Biochemist: How does the starting design, a 93-residue minibinder, sit on this PqqD family protein from Roseobacteraceae?

Target: MARLLRQNEWLDVRQLEGQIFLIDEEGGRIHHLNETASALWRLLDTPATRKEVVAEFRFLFPEEDPVRLKSAIKGLLRDLVETGILKKSERQPPD

Starting binder: MDKVIFSIFDDGIVYYFEFDKETNRFKFLKLNKNGEFEYRPEDPEKLQDIIKKMAKLFAKLALEFMKKNGGNSSRGIRFLLRLYLIFFRLFLR

Here is the predicted structure of the unmutated complex.
């Protein structure tokens, strides 16, 4: 069963001059997201699997080398999870 | 004792650095294979570029927090104002 990626709901979200900041005051962390990471963050307003995220970006950027794009998006998603910006959960249908 | 870790997503690379409120110093970090932060050699040119870029944004972020809290001096606002003053000082150098 593929795991869903979702936003960490405890982060305070700020957008200033087209840049996104994520603030975990209690954890003592501040994250700044560039344009690509911001797009991944916004895409996950609805939880999705890694495969679904890669597919969406391949659709949005058809001119990019699909092998390089897939690799870059997988790396970025890994970094977002490791920093606590995204979380993994088991896929469960809503009730 | 009070440390803040920043994650900066820039050009396909994530830069991590730690700010120590007691010493007012920044240190570059990296994640190791176990998901733990380790100190890394500094790149002072890159760190300076990041600090200058962030100084303006931290000031605006502190102002936004002040407006949201009705102008009260909360712990979060004092933290952000302290960061602004440090970045302002570094920017002048």

Structural biologist: Its first strand pairs backbone to backbone with target residues Gly28 to Asn34. Its Phe9 reaches the target's helices, and its first helix lies across target Leu16 and Phe21. All structures and binding effects here are a model's predictions, not measurements.

Biochemist: What does the first step, Ile13Gly+Leu57Met, do?

Structural biologist: Binder Ile13, in the second strand, has no lasting contact; Leu57, in the first helix, rests on target Phe21. Predicted affinity is higher, making this the current lead. Met57 keeps that contact, and binder Tyr16 gains a hydrogen bond to target Thr83. Flexible methionine may fit better, but either edit could be responsible.

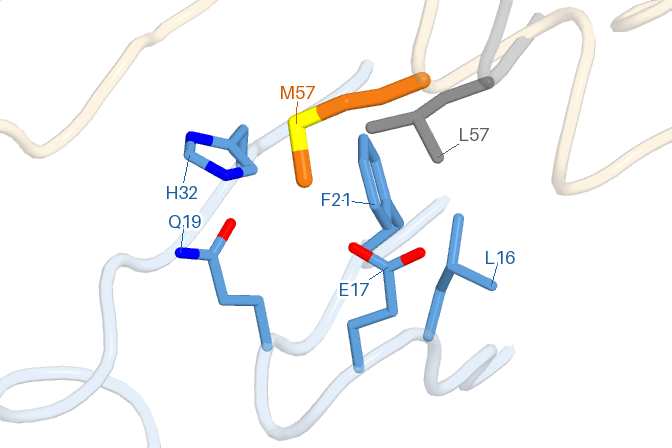
Leu57Met near target Leu16 and Phe21, with the old side chain gray, the new orange and target residues blue. The close-ups each come from a single predicted structure, whose polar contacts are dashed; the discussion ignores those that don't recur across predictions.

Biochemist: And Ile5Gln+Phe9Ile+Leu61Trp?

Structural biologist: Binder Ile5 lies against target Arg29, Phe9 among Leu33, Leu76, Leu80 and Ile85, and Leu61 against Arg14 and Phe21. Predicted binding is greatly reduced. Gln5 hydrogen-bonds to Arg29, Trp61 trades Phe21 for Ile23, and Ile9 no longer reaches Leu76 or Asp79, perhaps underfilling the pocket.

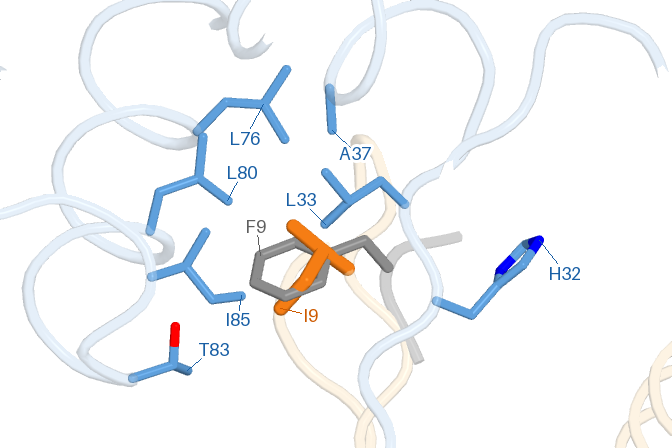
Phe9Ile among target Leu33, Leu76, Leu80 and Ile85.

Biochemist: What about Ser7Asn+Leu80Phe?

Structural biologist: Binder Ser7 hydrogen-bonds to target His31, and binder Leu80, in the second helix, touches target Ile23. Predicted binding is improved, and both edits stay. Asn7 keeps the bond while packing against His31 and Thr83, and Phe80 adds Arg14. Both larger side chains plausibly cover more surface.

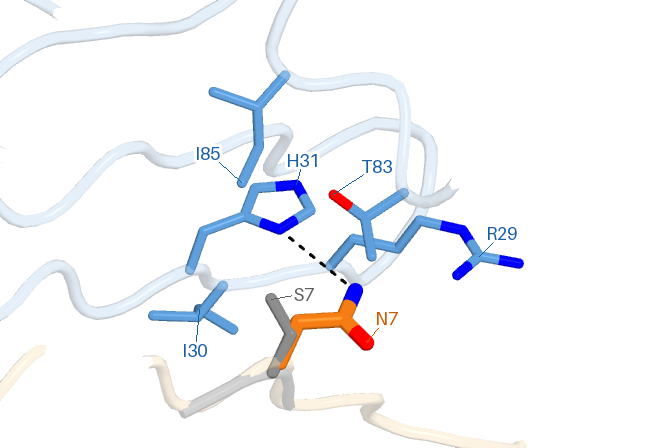
Ser7Asn beside target His31 and Thr83.

Biochemist: Next, Met54Ile+Phe80Leu?

Structural biologist: Binder Met54, in the first helix, meets target His32; Phe80 spans Arg14 and Ile23. The result is much lower predicted affinity. Ile54 still meets His32, but Leu80 loses Arg14. The missing ring may matter, as may branching at 54, which helices tolerate less well.

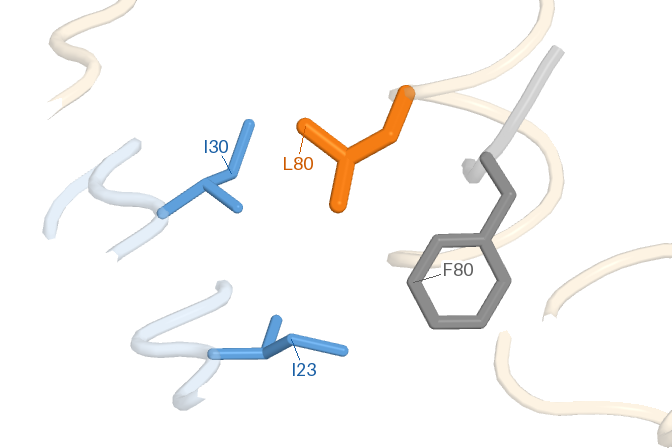
Phe80Leu near target Ile23 and Ile30, with the old binder overlaid on the new pose.

Biochemist: How does Phe9His+Asp11Leu fare?

Structural biologist: Binder Phe9 fills its pocket, and Asp11, in the following loop, hydrogen-bonds to target Asn34. Predicted binding falls sharply, with no reliable placement of the binder. Histidine is probably too polar for the pocket, and leucine's side chain cannot hydrogen-bond.

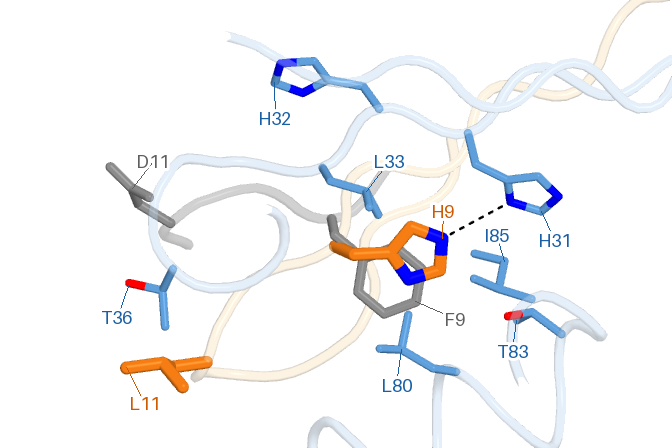
Phe9His+Asp11Leu near target Leu33, Leu80 and Ile85.

Biochemist: And Phe9Tyr+Glu64Pro?

Structural biologist: Besides Phe9, this replaces binder Glu64, which grazes target Gln15 and Leu16. Predicted affinity is lower. Tyr9 hydrogen-bonds to target His31 and Thr83 but leaves Ala37, Leu76 and Asp79; Pro64 makes no stable contact. The hydroxyl may redirect the ring, and proline may disrupt the first helix.

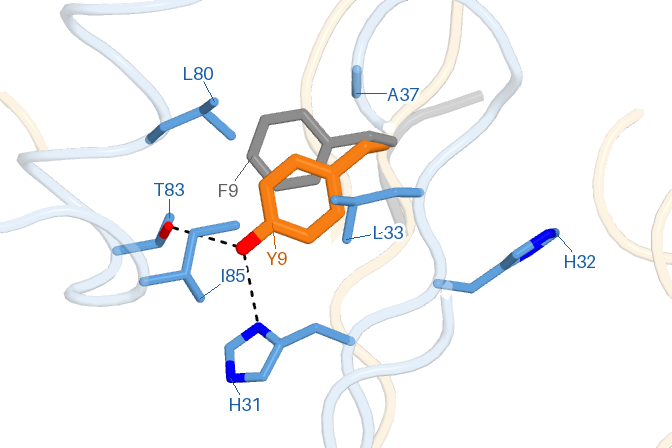
Phe9Tyr with target His31, Leu33 and Thr83.

Biochemist: What happens with Gly35Ala+Met57Phe+Leu61Ile?

Structural biologist: Binder Gly35, in the fourth strand, brushes target Glu82. Met57 and Leu61 both cover Leu16 and Phe21, and Met57 also reaches Gln19. Predicted binding is greatly reduced, and the arrangement becomes uncertain. Stiffer side chains may fit this patch poorly, though losing glycine could also matter.

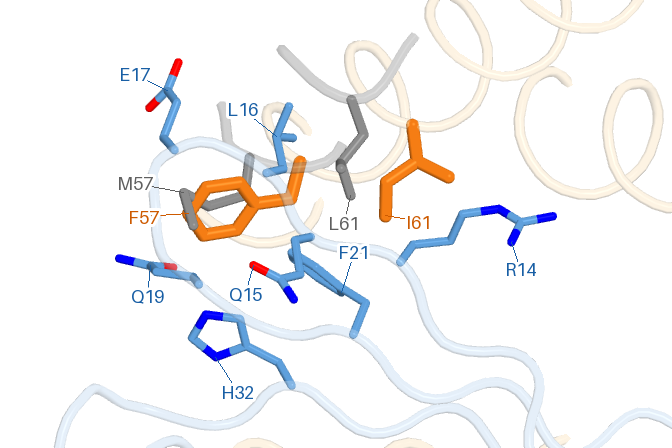
Met57Phe+Leu61Ile near target Leu16, Gln19 and Phe21.

Biochemist: Then Asn7Arg+Leu31Ser?

Structural biologist: Binder Asn7 sits against target His31 and Thr83; Leu31, in the third strand, against Asp79. Predicted affinity is far lower, and no dependable pose emerges. Arginine may crowd a site that accommodates serine and asparagine, while serine at 31 offers little packing.

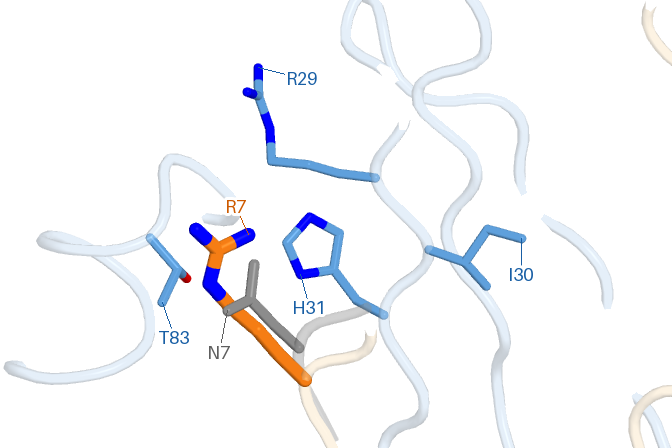
Asn7Arg near target Arg29, His31 and Thr83.

Biochemist: What of Phe9Thr+Asp11Leu?

Structural biologist: These replace the binder's pocket ring and its partner for target Asn34. Predicted binding is again strongly reduced, with no trustworthy pose. Threonine seems too small and polar, but both this step and the histidine one include Asp11Leu, so the effects cannot be separated.

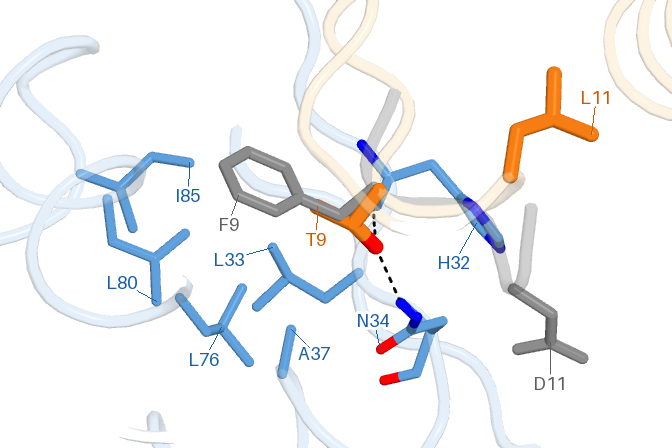
Phe9Thr+Asp11Leu near target Leu33, Asn34 and Leu80.

Biochemist: And Leu31Met+Lys56Arg?

Structural biologist: Binder Leu31 leans on target Asp79; Lys56, in the first helix, has no persistent partner. Predicted affinity is higher, giving a new current lead. Met31 keeps Asp79, Arg56 remains free, and binder Phe37 now meets target Thr83. Methionine may let the sheet settle closer, though neither edit is isolated.

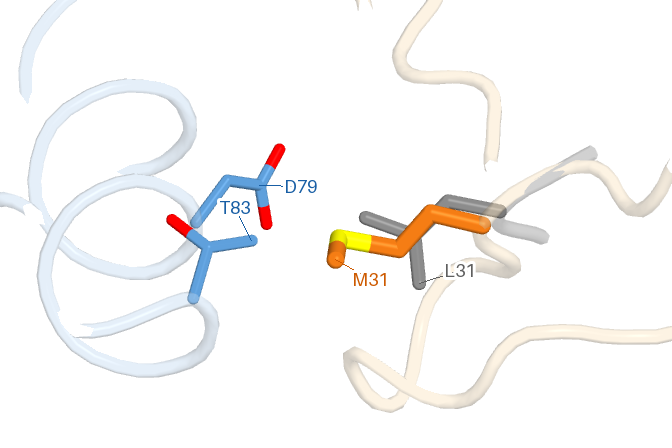
Leu31Met beside target Asp79 and Thr83.

Biochemist: How about Asp10His+Asn24Lys?

Structural biologist: Binder Asp10 only skims target Asn34, and Asn24, in the third strand, has no regular contact. Predicted binding is reduced. The replacements engage no further, while binder Asp11 loses its bond to Asn34 and Phe37 leaves Thr83. Changing position 10 may unsettle the adjoining loop.

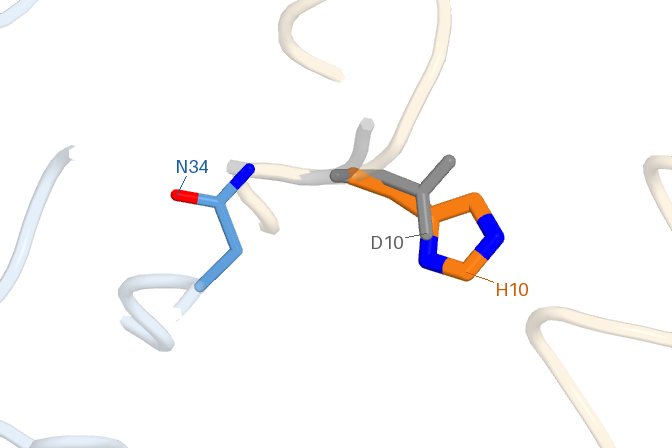
Asp10His beside target Asn34.

Biochemist: What comes of Tyr16Arg+Gly76Val+Phe79Arg?

Structural biologist: Binder Tyr16 and Gly76 have no firm contacts in the current lead, while Phe79, in the second helix, covers target Ile23, Glu25 and Ile30. Predicted affinity is lower. Val76 gains Glu25 and Gly28, but Arg79 disengages and Arg16 approaches target Arg29. Lost packing and charge repulsion probably outweigh the gain.

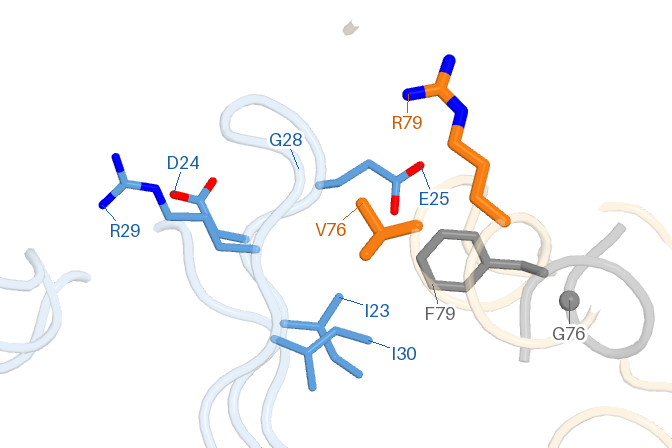
Gly76Val+Phe79Arg near target Ile23, Glu25 and Ile30, with the old binder overlaid on the new pose.

Biochemist: And Leu29Phe+Met54Ile?

Structural biologist: Binder Leu29, in the third strand, makes no sustained contact; Met54 rests on target His32. Predicted binding is greatly reduced. Neither replacement holds the target, and binder Met57 and Leu61 lose Gln19 and Leu16, respectively. Both steps with Met54Ile fare badly, hinting that isoleucine disturbs this helix, although it never comes alone.

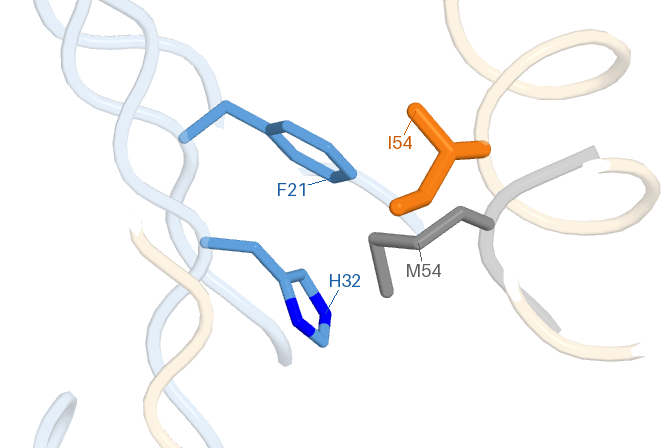
Met54Ile near target Phe21 and His32.

Biochemist: What does Asn72Arg+Phe79Arg do?

Structural biologist: Binder Asn72, in a loop, has no settled partner; Phe79 covers target Ile23, Glu25 and Ile30. Predicted affinity is much lower. Arg72 finds nothing, Arg79 just grazes Glu25, and binder Ile5 loses its backbone bond to target Gly28. A nearby opposite charge apparently cannot replace hydrophobic packing.

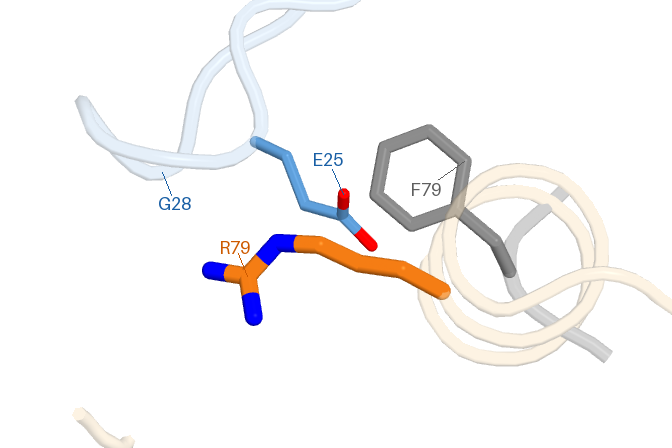
Phe79Arg near target Glu25 and Gly28, with the old binder overlaid on the new pose.

Biochemist: And Phe58His+Phe79Trp?

Structural biologist: Both binder rings touch target Ile30, and Phe58, in the first helix, also meets Phe21. A large drop in predicted binding follows. His58 retains only Phe21, and Trp79 loses its hold. Histidine may be too polar and tryptophan too bulky.

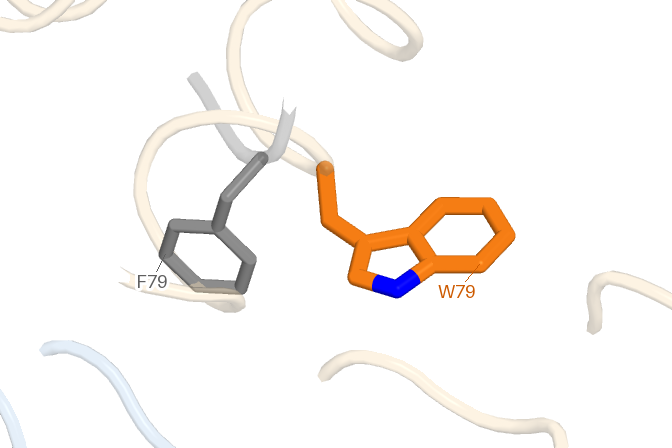
Phe79Trp, with the old binder overlaid on the new pose and no target residue close enough to draw.

Biochemist: What about Lys21Glu+Lys53Glu+Phe65Val?

Structural biologist: Binder Lys21, in a loop, has no steady partner. In the first helix, Lys53 brushes target Gln19 and His32, and Phe65 brushes Arg14. Predicted binding is improved, so these edits are kept. Glu21 and Val65 make no stable contact, and Glu53 sits near the like-charged target Glu17. These contacts do not explain the gain.

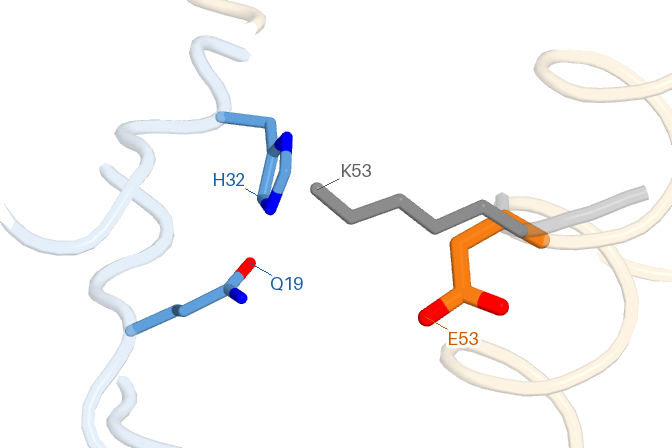
Lys53Glu near target Gln19 and His32.

Biochemist: Which design is best overall?

Structural biologist: That one, with a confidently modelled interface and much higher predicted affinity than the start. It carries Ser7Asn, Ile13Gly, Lys21Glu, Leu31Met, Lys53Glu, Lys56Arg, Leu57Met, Phe65Val and Leu80Phe.

Final binder: MDKVIFNIFDDGGVYYFEFDEETNRFKFLKMNKNGEFEYRPEDPEKLQDIIKEMARMFAKLALEVMKKNGGNSSRGIRFFLRLYLIFFRLFLR

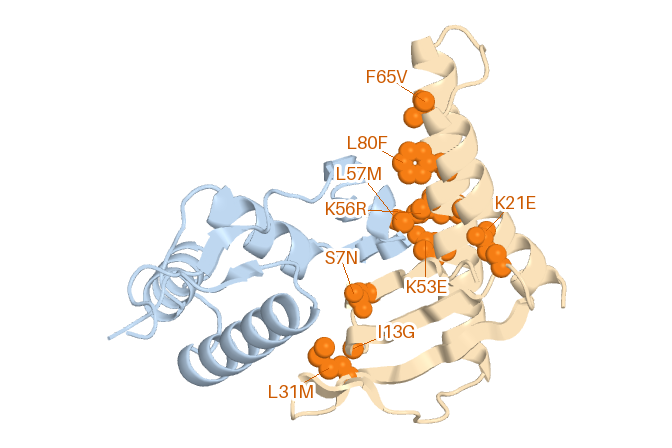
The whole final complex, with the target pale blue, the binder pale orange and side chains that differ from the start as orange spheres.

Biochemist: So what does this target want?

Structural biologist: The predictions favor a strand pairing through binder positions 5, 7 and 9, with compact, polar Asn7 at target His31, Phe9 in the pocket around target Leu33 and Leu80, and Asp11 bonding to target Asn34. They favor Met31 against target Asp79, Met54 against His32, and Met57 and Leu61 over Leu16 and Phe21. Binder phenylalanines at 58, 79 and 80 cover the target's Phe21, Ile23 and Ile30 between them. At the rim, binder Arg56 and Lys60 form salt bridges with target Glu17, and Arg75 with Glu25.

Because edits come in groups, individual preferences remain inferences. The predictions argue against smaller or polar residues at binder position 9, arginine at 7 or 79, isoleucine at 54, proline in the first helix, and swapping well-seated hydrophobic side chains for polar ones or tryptophan.